Client: The target is a SWIM-type domain-containing protein from a Candidatus Aenigmatarchaeota archaeon.

Target sequence: MVSKKVKEKGLEIFKEGKVKKEFETSRRIHFSVVGETETHFVIYDKQTKKFDCDCTYMTLHRKICSHALAAKYFLEKSKEKPL

Starting nanobody, numbered sequentially: QVQLQESGGGLVQAGGSLRLSCAASGRTDSIYMLGWFRQAPGTEREFVAAILIKDGGTYYADSVKGRFTISIDKAKNTVYLQMNSLKPEDTAVYYCAAIARDYSRPDYYYWGQGTQVTVSS

A model of the two together, with the target as the first chain:
Amino acid sequence: MVSKKVKEKGLEIFKEGKVKKEFETSRRIHFSVVGETETHFVIYDKQTKKFDCDCTYMTLHRKICSHALAAKYFLEKSKEKPL
Amino acid sequence: QVQLQESGGGLVQAGGSLRLSCAASGRTDSIYMLGWFRQAPGTEREFVAAILIKDGGTYYADSVKGRFTISIDKAKNTVYLQMNSLKPEDTAVYYCAAIARDYSRPDYYYWGQGTQVTVSS
């Protein structure tokens, strides 16, 4: 279960333009996400459809972090077509 | 667990060349991609180049395309970055990166300690 605070922070990071797609391979998309103290790197696996982040929160808790959520929002927005 | 050791950094005049090396050791059987990132003072760490170990596919940041070449010696688990036509804006600490599977996560970045590249005008 993703906490309300983590969801709010992830959306805030995305809205502030702190997510960048650095490069994309046939299987994976690699993002940088500017955090409060340092930049974190997030990987999306197109086959498993899972996000991973190098941050302490995901490392310790095994739960999606705000950086990974921001990258997820970034990816979801890029699939939308403005009319 | 993966250890990365960079070498080859230094001071060079604009227009010059440098070749960086990065040797990977430890659990290298889990590495599927090696690459380079860089960070200049007052900026965020940014992608430079990467190579897929399995098929040798290469990826470059737009700012270095045509000037930098990434290559790998797979037998030695060593990646190289040939940097030609260097500019003052290439001045940064260059970090080797490995992307590998961790035991409980599908993908994870491992980082070297970095090597300084300084390009004087």

Consultant: Every structure and binding effect here is computed, with nothing measured experimentally.

Client: Binder Arg101 sits near target Arg27 and Arg28, Tyr103 makes no steady contact, and Pro106 touches target Asp52. What does Arg101Gly/Tyr103Leu/Pro106Ala do to predicted affinity?

Consultant: Nothing meaningful, so the parent sequence stays. Ala106 still touches Asp52, and removing Arg101's repulsion brings no evident benefit in this combination.

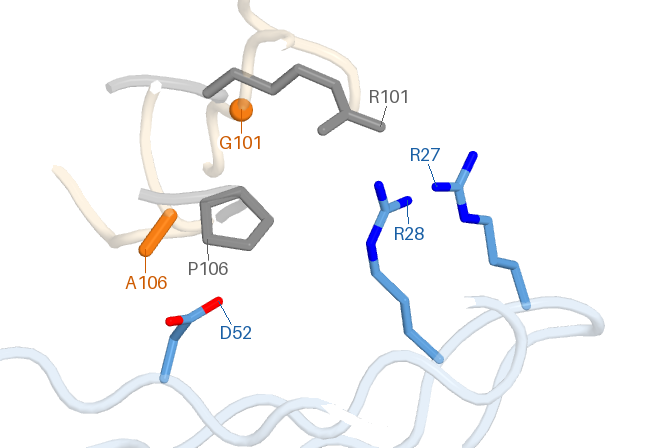
Arg101Gly/Pro106Ala near target Arg27, Arg28 and Asp52, with old side chains gray, new ones orange and target residues blue. Only one of the repeated predictions is pictured each time, with dashes for its possible hydrogen bonds; a bond that most other predictions lack is treated as absent in the text.

Client: Binder Tyr59 rests on target Phe23 and Thr25, Tyr108 grazes Ile43 and Asp54, and Tyr109 hydrogen-bonds to His30. Is Tyr59Trp/Tyr108Phe/Tyr109Phe expected to increase affinity?

Consultant: No, a large decrease is expected. The His30 bond goes, but all three new rings contact the target, so the contacts hardly explain the size of the drop.

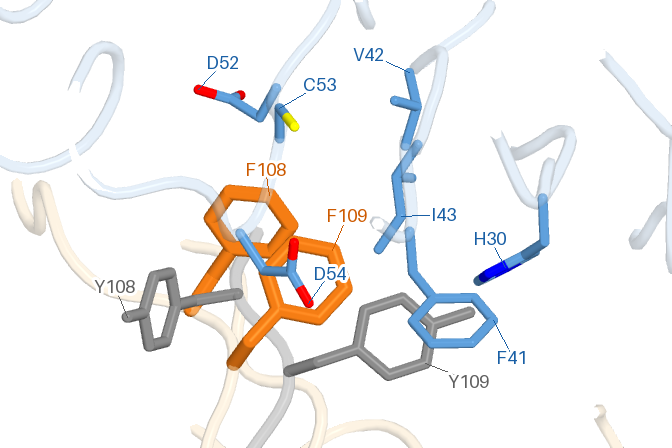
Tyr108Phe/Tyr109Phe near target His30, Phe41 and Ile43.

Client: Binder Tyr32 touches target Arg28, Met33 and Ala50 meet Phe23, and Arg105 hydrogen-bonds to target Thr59. Does Tyr32Arg/Met33Asp/Ala50Thr/Arg105Lys weaken or strengthen predicted binding?

Consultant: It weakens it. Asp33 gains a salt bridge to Arg28, but lost Phe23 packing, the lost Thr59 bond and Arg32's repulsion from Arg27 and Arg28 may outweigh that.

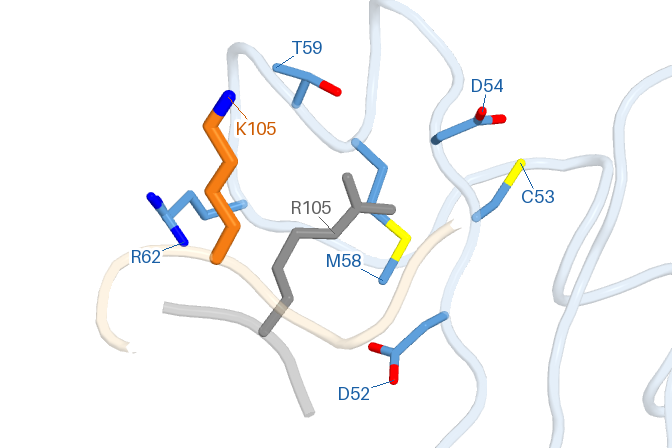
Arg105Lys near target Thr59 and Arg62.

Client: Tyr59His/Arg105Lys/Tyr108Phe alters the binder's contacts with target Phe23, Thr25 and Thr59, and a light one with Ile43. Is this variant a predicted downgrade?

Consultant: Yes, a large one. No reliable pose emerges, so the cause is unclear.

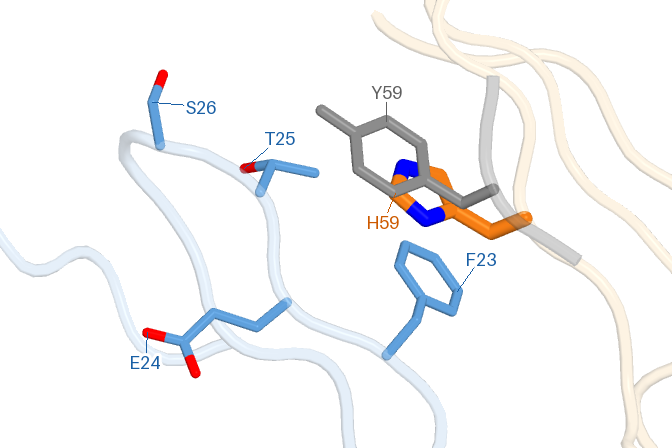
Tyr59His near target Phe23 and Thr25.

Client: Tyr32Phe/Tyr59His/Tyr109Phe replaces binder tyrosines facing target Arg28, Phe23 and His30, respectively. Is tighter binding predicted?

Consultant: No, far weaker binding, with no dependable pose. Losing the hydroxyl bonds could matter, but so could changing Tyr59.

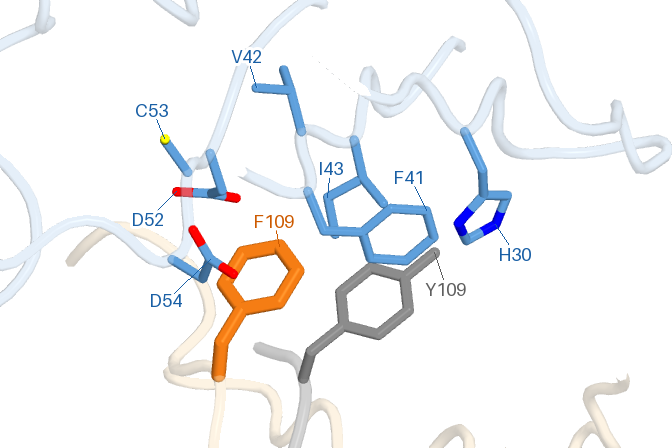
Tyr109Phe near target His30, Phe41 and Ile43.

Client: Binder Tyr59 covers target Phe23, Arg101 neighbors Arg28, Ser104 grazes Arg62, and Arg105 bonds to Thr59. Which way does Tyr59Arg/Arg101His/Ser104Tyr/Arg105Asn shift predicted affinity?

Consultant: Sharply downward. The pose is uncertain, though an arginine at 59 may poorly replace a ring against Phe23.

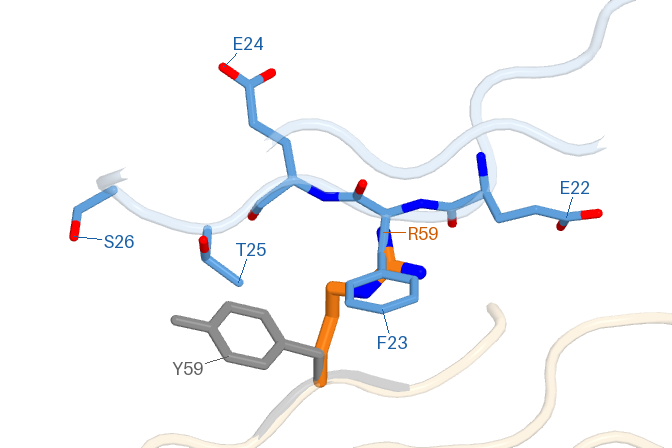
Tyr59Arg overlaid on the parent pose near target Phe23 and Thr25.

Client: In CDR3, Arg105 bonds to target Thr59, Pro106 touches Asp52, and Tyr109 bonds to His30. Asp107 pairs with target Arg28 but lies near Asp45 and Asp52. What does Arg105His/Pro106Arg/Asp107Leu/Tyr109Phe do to predicted affinity?

Consultant: It raises it, and this becomes the parent sequence. The pose shifts and His105 has no steady partner. Arg106 forms a salt bridge with target Asp52 and bonds to Phe51's backbone. Leu107 packs against Arg28, Ile43 and Asp52, bonding to the last through its backbone. Phe109 covers Phe41, Ile43, Cys53 and Asp54, while binder Tyr32 takes over the His30 bond. Better charge matching around Asp52 probably helps, though no mutation is isolated.

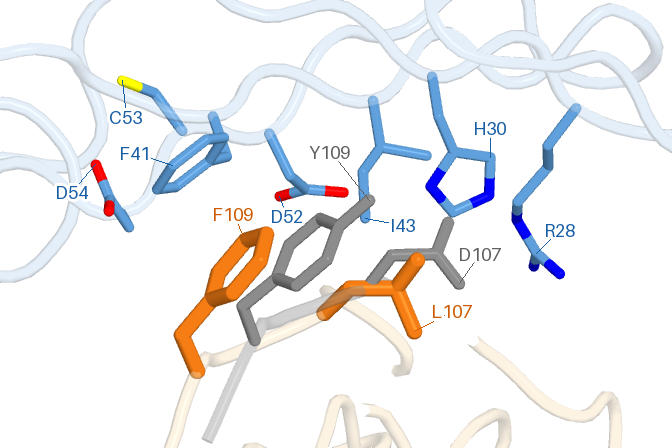
Asp107Leu/Tyr109Phe near target Arg28, Phe41, Ile43 and Asp52.

Client: Binder Tyr32 now touches target Arg28 and His30, Tyr108 meets Thr59, and Phe109 covers Phe41 and Ile43. Is Tyr32Glu/Tyr108Asp/Phe109Trp expected to increase affinity?

Consultant: No, a decrease is expected. Glu32 pairs with Arg28 but abandons His30, and Asp108 loses contact. Two backbone hydrogen bonds involving binder residues 106 and 107 vanish, perhaps because the bulkier Trp109 nudges the loop.

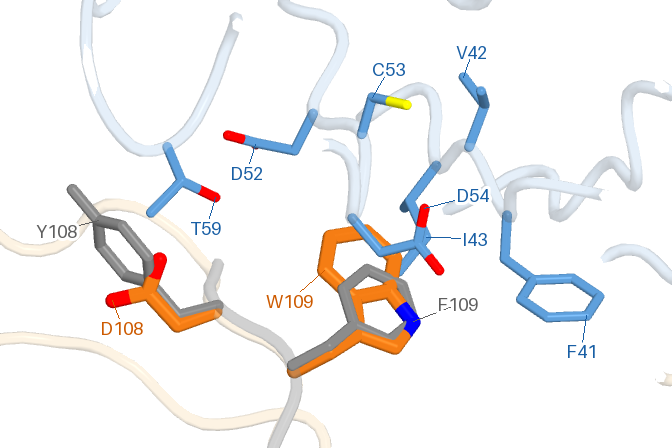
Tyr108Asp/Phe109Trp near target Phe41, Ile43 and Thr59.

Client: Binder Tyr32 meets target His30, Tyr59 meets Phe23, and Ile99 and Leu107 both touch Ile43. Does Tyr32Gly/Tyr59Ile/Ile99Gly/Leu107Ile weaken or strengthen predicted binding?

Consultant: It weakens it greatly, leaving no trustworthy pose. The two glycines plausibly remove packing and loosen the loops.

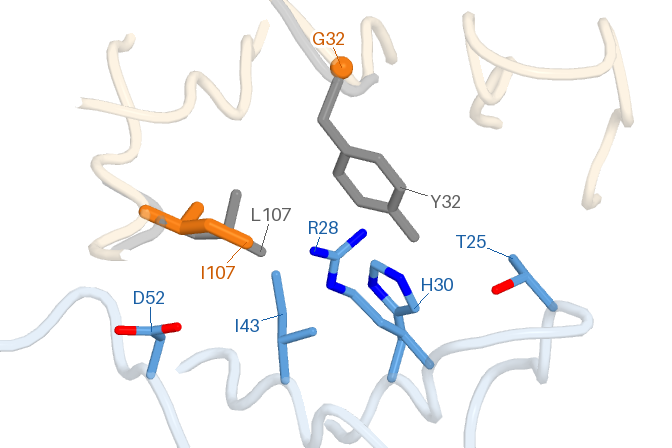
Tyr32Gly/Leu107Ile overlaid on the parent pose near target Arg28, His30 and Ile43.

Client: Tyr32Arg/Tyr59Pro/Ser104Asn/Leu107Ile changes binder residues touching target His30, Phe23, Arg62 (faintly) and Ile43, respectively. Should we consider it a predicted downgrade?

Consultant: Yes, a severe one, without a reliable pose. Proline may distort the binder's strand, and Arg32 could repel target Arg28.

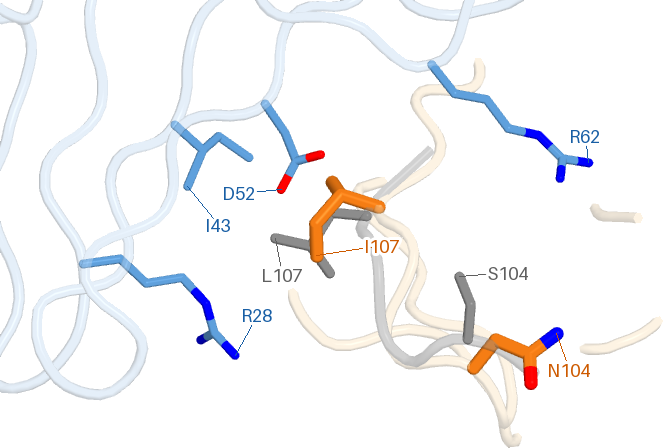
Ser104Asn/Leu107Ile near target Arg28, Ile43, Asp52 and Arg62.

Client: Binder Tyr32 and Tyr59 face target His30 and Phe23, while Ile99 and Phe109 share Ile43. Is Tyr32Arg/Tyr59Phe/Ile99Arg/Phe109Arg predicted to bind more tightly?

Consultant: No, much more weakly, and its placement is uncertain. Three arginines probably suit this hydrophobic patch and nearby Arg28 poorly.

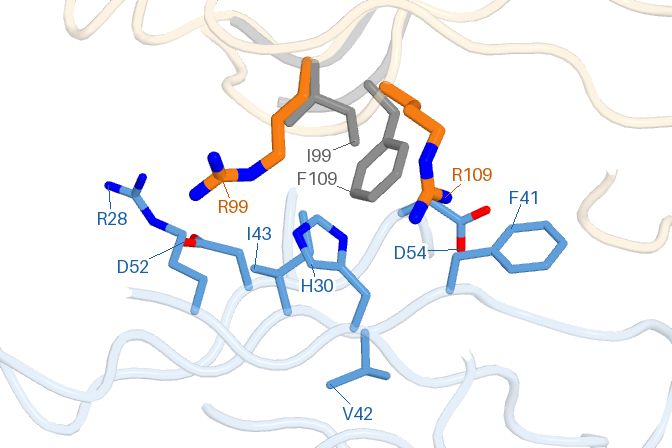
Ile99Arg/Phe109Arg overlaid on the parent pose near target Arg28, Phe41 and Ile43.

Client: Binder Tyr32 bonds to target His30, Tyr59 covers Phe23, Arg106 pairs with Asp52, and Phe109 covers Phe41. Which way does Tyr32Phe/Tyr59Lys/Arg106Thr/Phe109Leu move predicted affinity?

Consultant: Steeply down. No convincing pose remains, so any of the four may be responsible.

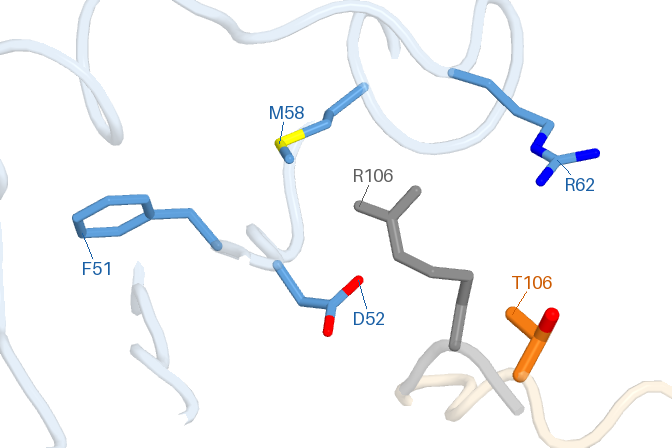
Arg106Thr overlaid on the parent pose near target Phe51 and Asp52.

Client: Tyr32Ile/Arg106Leu/Tyr108Arg/Phe109Trp replaces the binder's partners for target His30, Asp52, Thr59 and Phe41, respectively. What happens to predicted affinity?

Consultant: It falls. Ile32 only brushes Arg28, Leu106 trades the salt bridge for contact with Arg62, and Arg108 finds no steady partner. Trp109 keeps its packing, but Leu107's backbone bond disappears again. The lost polar contacts probably contribute.

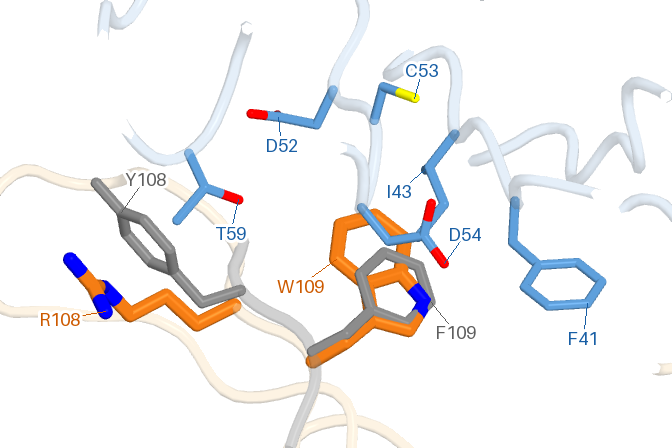
Tyr108Arg/Phe109Trp near target Phe41, Ile43 and Thr59.

Client: Binder Ser104 grazes target Arg62, His105 has no steady contact, and Arg106 pairs with Asp52. Is Ser104Tyr/His105Gly/Arg106Glu expected to increase affinity?

Consultant: No, a decrease is expected. Tyr104 and Gly105 add no contacts, while Glu106 puts negative charge beside Asp52. That reversal is the likeliest cause.

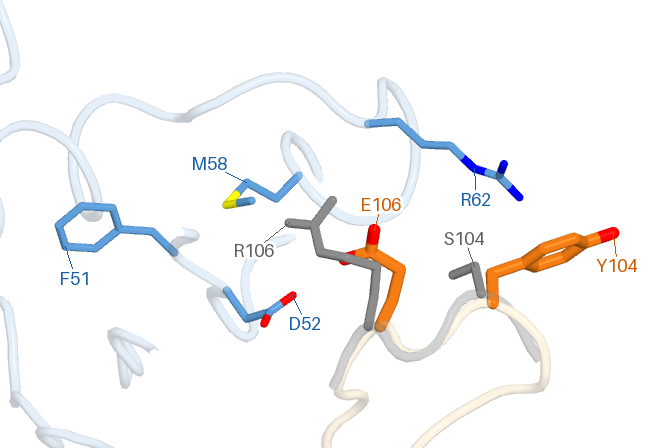
Ser104Tyr/Arg106Glu near target Asp52 and Arg62.

Client: Binder Lys54 in CDR2, and Ala100 and Arg101 in CDR3, currently lack steady target contacts. Does Lys54Ser/Ala100Thr/Arg101Glu weaken or strengthen predicted binding?

Consultant: It strengthens it, giving a new parent sequence. Glu101 forms a salt bridge with target Arg28, binder Leu52 reaches Thr25, and His105 settles against Arg27 and Thr48. Ser54 and Thr100 make no steady contact. Since glycine at 101 brought no gain in an earlier combination, adding attraction may matter more than removing repulsion.

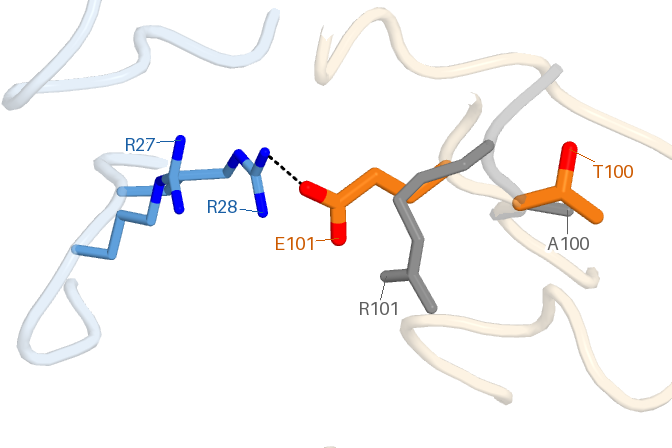
Ala100Thr/Arg101Glu near target Arg27 and Arg28.

Client: Binder Tyr32 and Met33 touch target His30, Tyr59 covers Phe23 and Thr25, and Leu107 meets Arg28, Ile43 and Asp52. Is Tyr32Ile/Met33Tyr/Tyr59Thr/Leu107Gln a predicted downgrade?

Consultant: Yes, a large one. Tyr33 gains a bond to Thr25 but leaves Phe23, Ile32 loses His30, Thr59 in the binder loses Thr25, and Gln107 loses Arg28. These losses plausibly outweigh the gains.

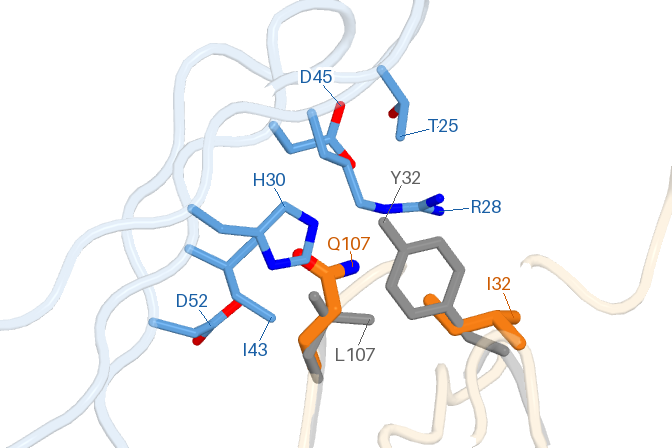
Tyr32Ile/Leu107Gln near target Arg28, His30, Ile43 and Asp52.

Client: Which design comes out best?

Consultant: The one carrying Lys54Ser/Ala100Thr/Arg101Glu/Arg105His/Pro106Arg/Asp107Leu/Tyr109Phe, which is predicted to bind far better than the start, with a confidently modelled interface.

Final sequence: QVQLQESGGGLVQAGGSLRLSCAASGRTDSIYMLGWFRQAPGTEREFVAAILISDGGTYYADSVKGRFTISIDKAKNTVYLQMNSLKPEDTAVYYCAAITEDYSHRLYFYWGQGTQVTVSS

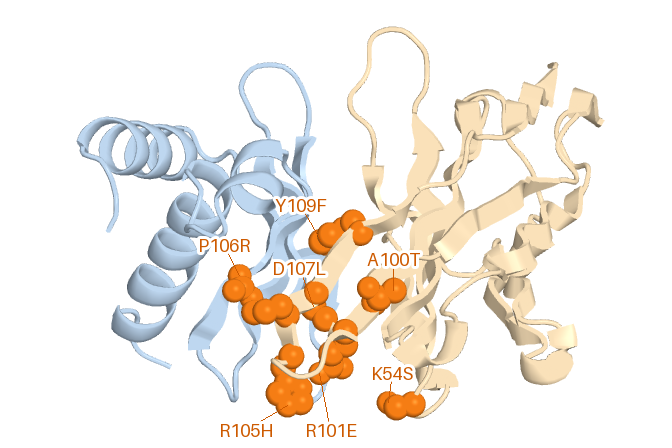
The final complex, target pale blue and binder pale orange, with side chains that differ from the start as orange spheres.

Client: What does this target want from a binder?

Consultant: The predictions favor matched charges around a hydrophobic center: an acid at binder position 101 for target Arg28, and arginine at 106 for Asp52. Nonpolar Ile99, Leu107 and Phe109 cover target Ile43, while Phe109 and framework Phe37 and Trp111 meet Phe41. Tyr32 supplies packing and a hydrogen bond to His30. Met33, Phe47, Ala50 and Tyr59 surround target Phe23.

The predictions argue for keeping Tyr59, since every variant replacing it fares far worse, though always alongside other mutations. With the same caveat, they disfavor replacing Tyr32, removing Arg106's positive charge, enlarging Phe109 to tryptophan, and putting arginines against the hydrophobic center.